Side-chain swaps in a minibinder against a SecDF P1 head subdomain

The target is a SecDF P1 head subdomain-containing protein from Cypionkella sp.

Target sequence: MNFRALALITLLQPVCPVFAEGAPFLSFELGGQTLEMPPEAIASVTLRKDYSDLDALDVTLIAAWTQRMADFTQDPQGQMMAIKVCGKLVAEPALQSQILNGRFMLTGDYQTVHAARASLGNRTCLN

Starting minibinder: EMSYYLLIAYKAGGKKRVQVVEVSEEDREKAERMVESLAKKGIKSELIKATLEEADEAAKRFLAQ

Modelled complex:
Amino acid sequence: MNFRALALITLLQPVCPVFAEGAPFLSFELGGQTLEMPPEAIASVTLRKDYSDLDALDVTLIAAWTQRMADFTQDPQGQMMAIKVCGKLVAEPALQSQILNGRFMLTGDYQTVHAARASLGNRTCLN
Amino acid sequence: EMSYYLLIAYKAGGKKRVQVVEVSEEDREKAERMVESLAKKGIKSELIKATLEEADEAAKRFLAQ
Repeated sequence: MNFRALALITLLQPVCPVFAEGAPFLSFELGGQTLEMPPEAIASVTLRKDYSDLDALDVTLIAAWTQRMADFTQDPQGQMMAIKVCGKLVAEPALQSQILNGRFMLTGDYQTVHAARASLGNRTCLN
Repeated sequence: EMSYYLLIAYKAGGKKRVQVVEVSEEDREKAERMVESLAKKGIKSELIKATLEEADEAAKRFLAQ
């Protein structure tokens, strides 16, 4: 079933069904593409300081989602990747290389990082 | 704990930045190819074997340059 017409219909597909069911728990937007992850994709979340001494969440995905993240970030070209937790933008890093190990940092202002930590740590949206 | 870290220097918004990517042993060779690919684009990068703390210190040095 490899028709070009299906690809065009996909480009016009509304996002309403996803939004009507509430905001995704975790989503990544890169180069016009979106990857959504359920709460069970998270193996661990740790609050730490990054190399610039900013509060950050050190997030590790379970193995099943590591490959999907690697494929999604396969050719980042320095593009901004928007990272949303429960529909709220947390970080928008410029990716220079693929995320291979399913581990990444969420850095932002204090309130944003700590709200994201609460949702990710509890595996549910707390609003 | 020792792992591999791919460090990538870049500029965004007029500021020096670094991306730090943890690489498993299984992906080591792929990361080495990424270093070569980045070099062809003129992008400074390095793959190191280090603890997370050592990788953070290395990233700070990347920013200082």

All structures and effects on binding described here are computed predictions, untested by experiment.

The first variant is Y5W/Q19Y/K60S. In the binder, Y5 on strand 1 grazes target R103, Q19 on strand 2 hydrogen-bonds to the backbone of target Q96 and S97, and K60 on helix 2 rests on target Y51. It scores far below the parent sequence, with no reliable bound pose. A bulky tyrosine may not fit where glutamine meets the backbone.

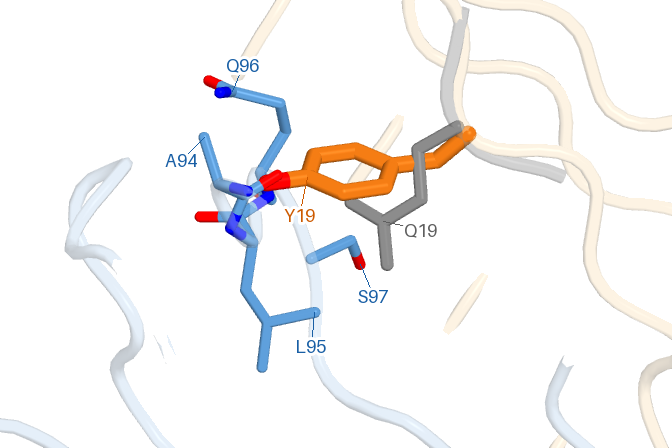
Q19Y, overlaid on the parent pose, near target L95, Q96 and S97, with the old side chain gray, the new one orange and target residues blue. Dashes in these pictures mark polar contacts in a single prediction; only those that persist from model to model count as bonds in the text.

L6A/L52N/D56Q alters L6 on strand 1, which brushes target S97, and two helix 2 residues: L52 lies against target R48, and D56 forms a salt bridge with it. The modelled interface deteriorates sharply, leaving the pose uncertain. Losing the charge opposite R48 is one plausible cause.

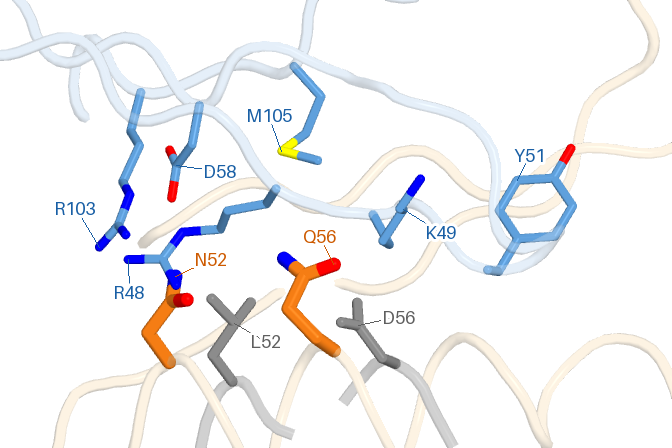
D56Q and L52N near target R48, Y51 and R103.

In S24D/M34Q/L63K, loop residue S24 starts at the edge of target N101, M34 on helix 1 against target Q98 and L100, and L63 on helix 2 against target Y51. This is a much poorer predicted binder, with no dependable pose. Lysine may cover the tyrosine ring less well than leucine, but the swaps cannot be separated.

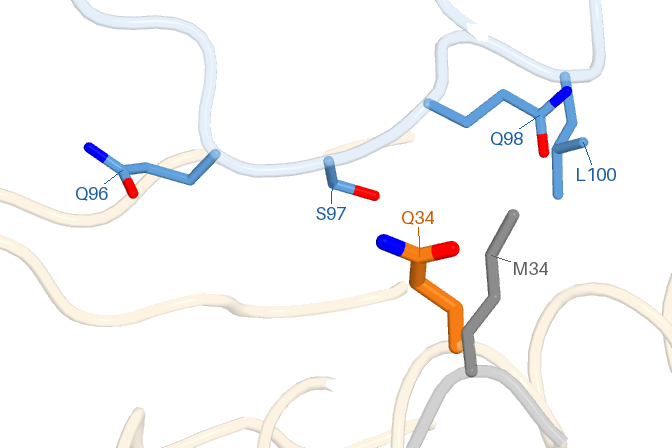
M34Q near target Q98 and L100.

Y10F/M34L/D56I revisits binder M34 and D56 and adds Y10 on strand 1, which hydrogen-bonds to the backbone of target A94. The variant falls far below the parent sequence and cannot be placed confidently. Phenylalanine lacks the hydroxyl and isoleucine the charge, so lost polar pairing could be responsible.

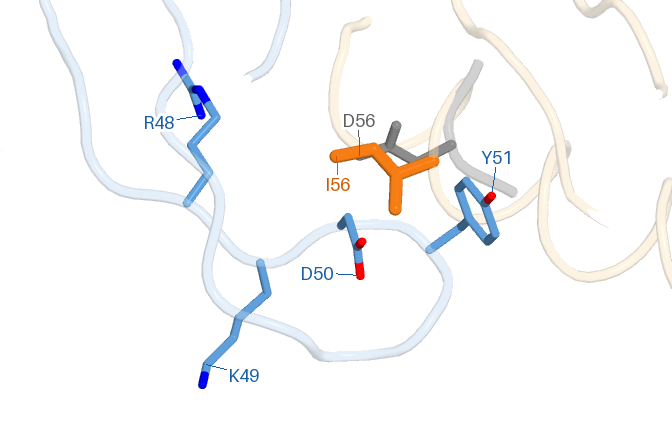
D56I near target R48 and Y51.

I8T/Y10E/E22T replaces strand 1 residue I8, which lies on target Q96 and S97, its neighbor Y10, and strand 2 residue E22, which pairs with target R103. The modelled interface deteriorates greatly, and no trustworthy pose emerges. Stripping both nonpolar surface and a salt bridge probably leaves too little support.

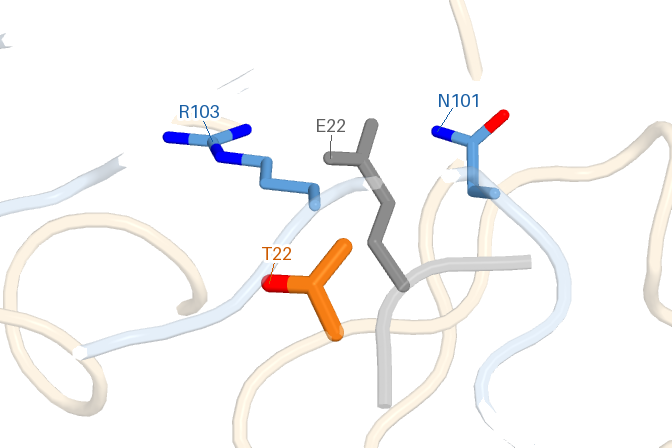
E22T, overlaid on the parent pose, near target N101 and R103.

Next comes A12Q/V18I/K41R. Neither A12 on strand 1 nor K41 on helix 1 has a lasting target contact, while V18 on strand 2 meets target Y51 through packing and a backbone hydrogen bond. The variant scores far above the parent sequence and replaces it. Q12 reaches target M80 and A94 and hydrogen-bonds to the E92 backbone, and R41 settles against target Q77. I18 stays on Y51 without the hydrogen bond, and binder Q19 loses its packing against target Q96. Longer side chains seem to help by extending the interface.

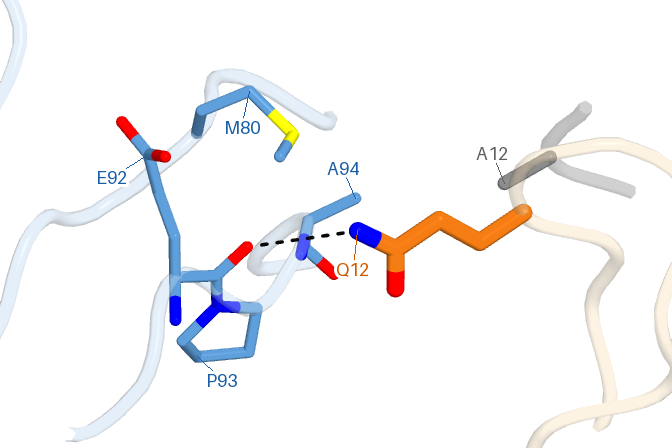
A12Q near target M80, E92 and A94.

L6F/E22Q/R41H changes binder L6, at the fringe of target S97, E22, paired with target R103, and R41, on target Q77. The result is a far poorer predicted binder without a credible pose. Glutamine keeps glutamate's shape but not its charge, so the lost salt bridge is a suspect.

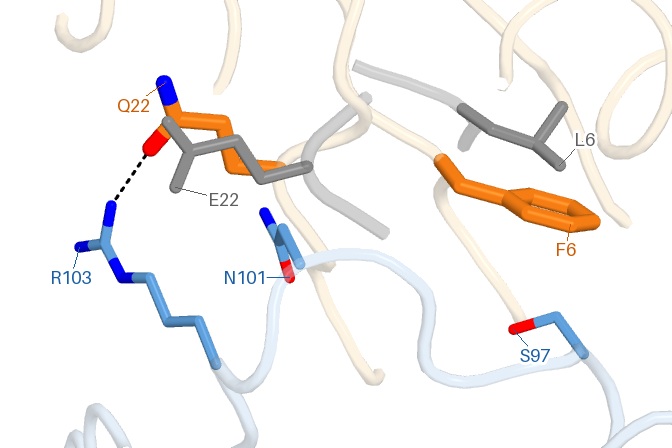
E22Q and L6F near target S97, N101 and R103.

Q19M/L38M/R41E involves the binder's backbone-binding Q19, the Q77 contact at R41, and L38 on helix 1, which skims target Q96. It scores far lower, and its placement is unresolved. Methionine cannot reproduce the amide's hydrogen bonds, and reversing the charge at position 41 may add to the damage.

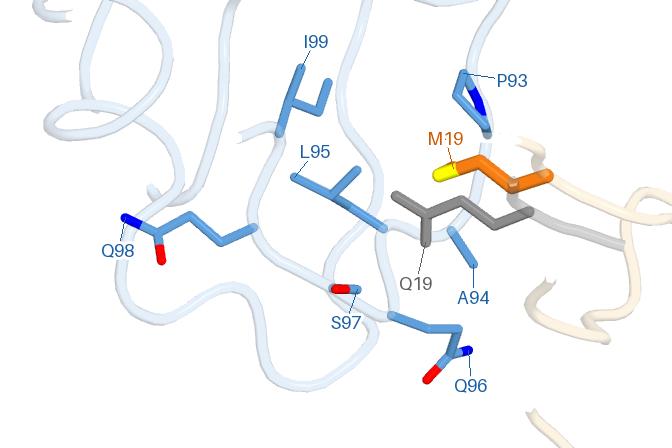
Q19M near target Q96 and S97.

In S24N/D27N/S37K, loop residue S24 and helix 1 residue S37 have no persistent partner beforehand, and loop residue D27 only grazes target L100. The modelled interface improves, and this becomes the parent sequence. N24 hydrogen-bonds to target N101, K37 forms a salt bridge with target D75, and N27 lies against L100, which binder V23 leaves. A neutral amide may suit that leucine better than a carboxylate, though any of these contacts could contribute.

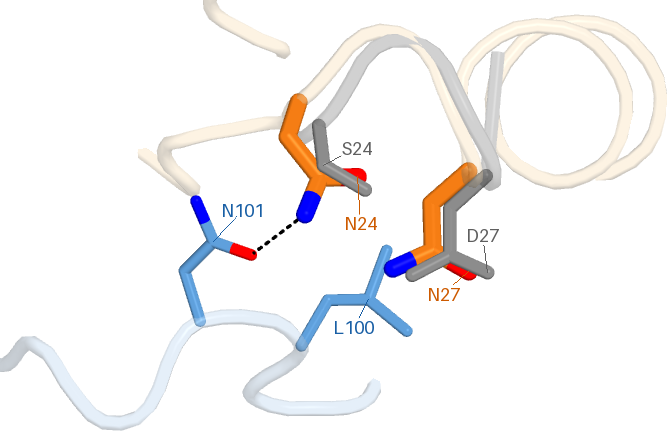
D27N and S24N near target L100 and N101.

R17A/R28K/E57K swaps residues on strand 2, helix 1 and helix 2, none in regular contact with the target. It scores about level with the parent sequence, which stays. The replacements find no partners either, which probably explains the tolerance, although binder Q12 gains contact with target P93.

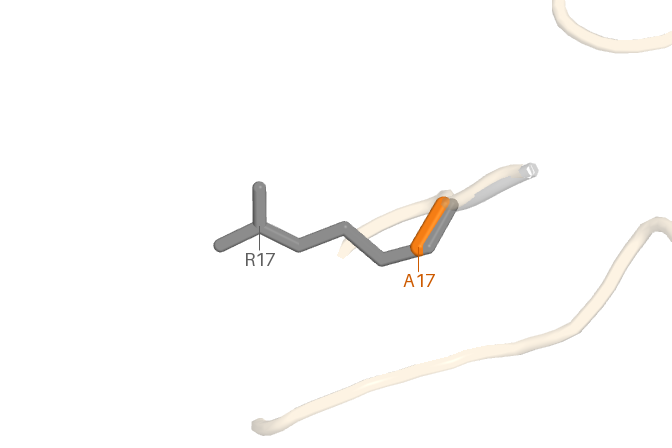
R17A, with no target residue close enough to draw.

Y10R/I18W/K37N replaces the binder's contacts with target A94 and Q96, Y51, and D75, respectively. Predicted binding is much poorer, with no convincing pose. Arginine may substitute badly for the tyrosine ring, tryptophan may crowd Y51, and asparagine cannot form the salt bridge.

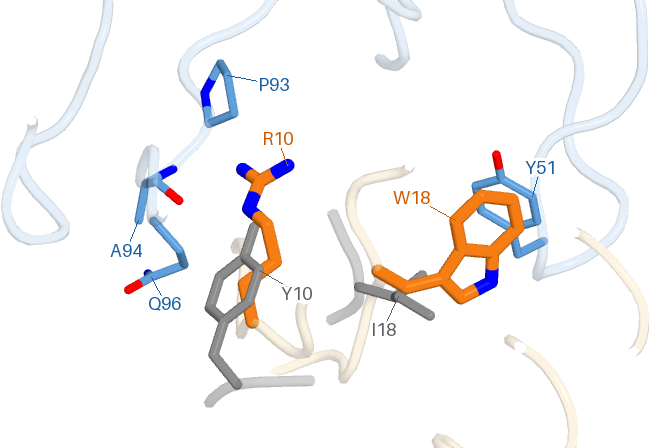
Y10R and I18W, overlaid on the parent pose, near target Y51, A94 and Q96.

R17A/M34Q/L52E combines binder R17, still without a partner, M34, on target Q98 and L100, and L52, now only brushing target R48 and R103. This is a better predicted binder and becomes the parent sequence. A17 remains uninvolved, Q34 lies against target S97, and E52 forms a salt bridge with R103 despite the like charge of target D58 nearby. Binder Q12 and L38 gain packing on target P93 and Q96, while K30, D56 and K60 lose contacts with target Q98, Y51 and D53, respectively. The new salt bridge may outweigh these losses. M34Q also appeared in a much poorer variant, so its companions or background evidently matter.

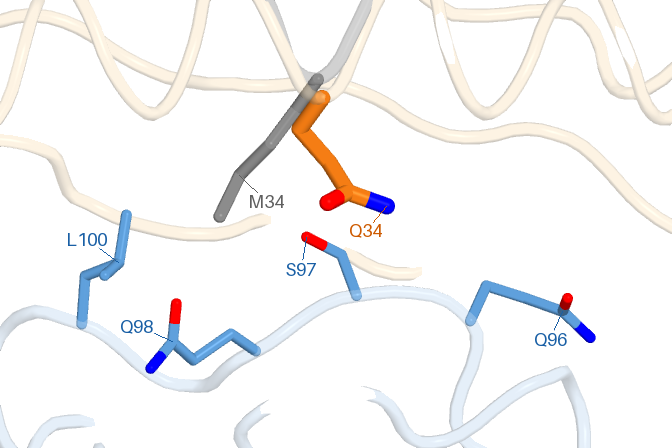
M34Q near target S97, Q98 and L100.

Q19N/E52P/A59R alters binder Q19, bonded to the target backbone, E52, paired with target R103, and A59 on helix 2, against target Y51. The modelled interface deteriorates severely, with no settled pose. Asparagine may be too short to reach the backbone, proline removes the charge pair, and arginine could crowd the ring.

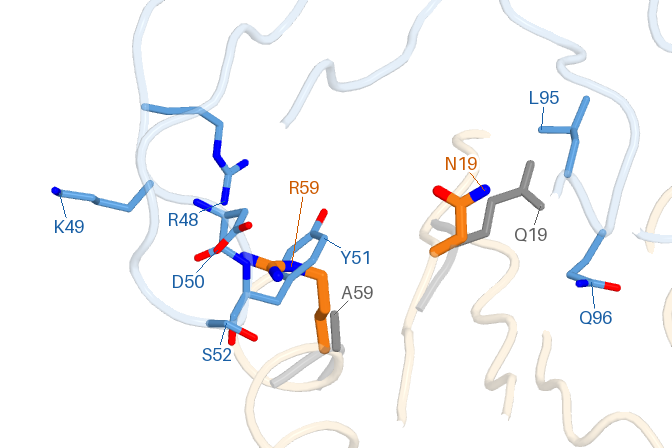
Q19N and A59R, overlaid on the parent pose, near target Y51, L95 and Q96.

Q19R/E22T/R41H again changes binder Q19 and the R103 partner E22, along with R41, which now hydrogen-bonds to target Q96 as well as touching Q77. The variant scores far below the parent sequence and lacks a reliable pose. Disturbing several polar contacts together is the likely reason.

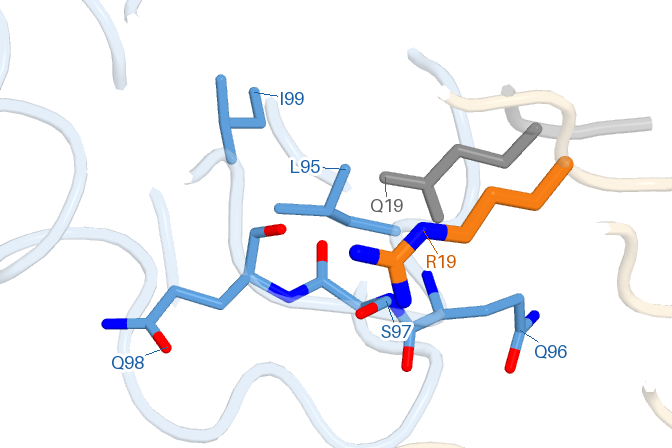
Q19R, overlaid on the parent pose, near target Q96 and S97.

In V21W/K30Q/L63T, V21 on strand 2 starts against target L100, K30 on helix 1 at the margin of target Q98 and L100, and L63 on target Y51. It is a considerably poorer predicted binder, and its pose is uncertain. Tryptophan may be too large beside L100, and threonine too small to cover Y51.

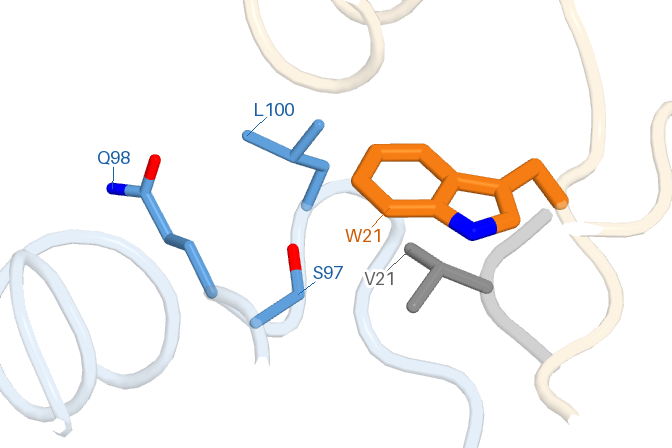
V21W, overlaid on the parent pose, near target Q98 and L100.

I18V/N27Q/R41K changes binder I18 on target Y51, N27 on target L100, and R41 on target Q77 and Q96. The modelled interface is about as good as before, and the parent sequence stays. V18 and Q27 keep their packing, and Q27 adds a hydrogen bond to target N101, whereas K41 only grazes Q77. Binder K30 regains its bond to target Q98, and L38 leaves target Q96. Reverting positions 18 and 41 with little net effect suggests that Q12 drove the earlier large gain, although N27Q could mask a loss.

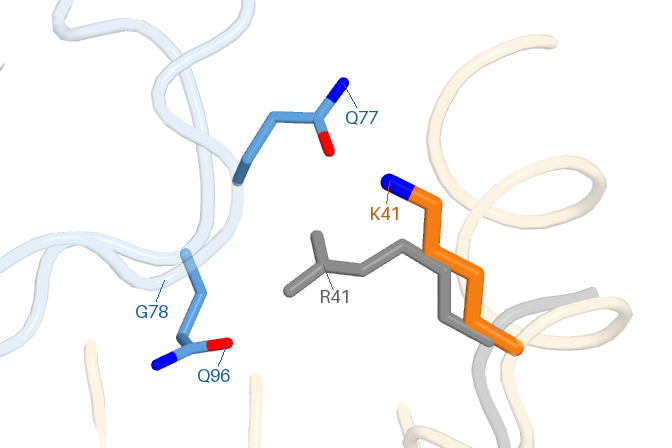
R41K near target Q77 and Q96.

The best design carries A12Q/R17A/V18I/S24N/D27N/M34Q/S37K/K41R/L52E. It scores far above the start and has a confidently predicted interface, although the contacts first made by its N24 and K37 are no longer evident.

Final sequence: EMSYYLLIAYKQGGKKAIQVVEVNEENREKAERQVEKLAKRGIKSELIKATEEEADEAAKRFLAQ

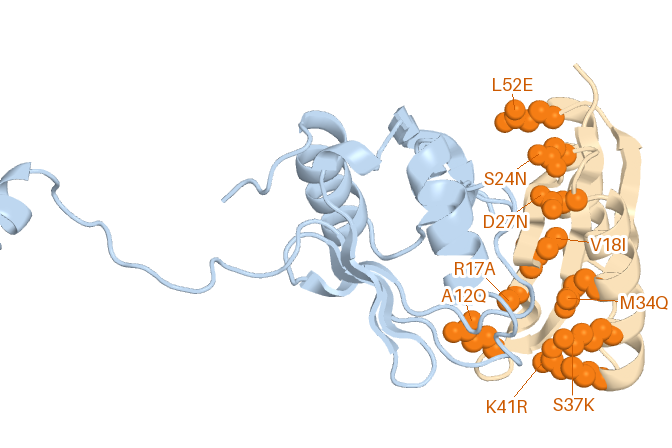
The final complex, with the target pale blue, the binder pale orange and side chains that differ from the start as orange spheres.

Because the swaps came in groups, each position's preference is an inference. The predictions favor hydrogen bonds to the target's loop backbone, from binder Q12 to E92 and A94, Y10 to A94, and Q19 to Q96 and S97. They favor acidic side chains at binder positions 22 and 52 facing target R103, and at 56 facing R48. Target Y51 suits nonpolar cover from binder I18 or V18, V20, A59 and L63, while binder I8 supports target Q96 and S97. Beside target L100, a compact V21 and a neutral amide at 27 fit well, and arginine or lysine serves at binder position 41 near target Q77. The models argue against replacing binder Y10 or Q19, neutralizing E22 or D56, shortening or charging L63, and putting tryptophan at 18 or 21, since every variant containing such a swap scores far lower.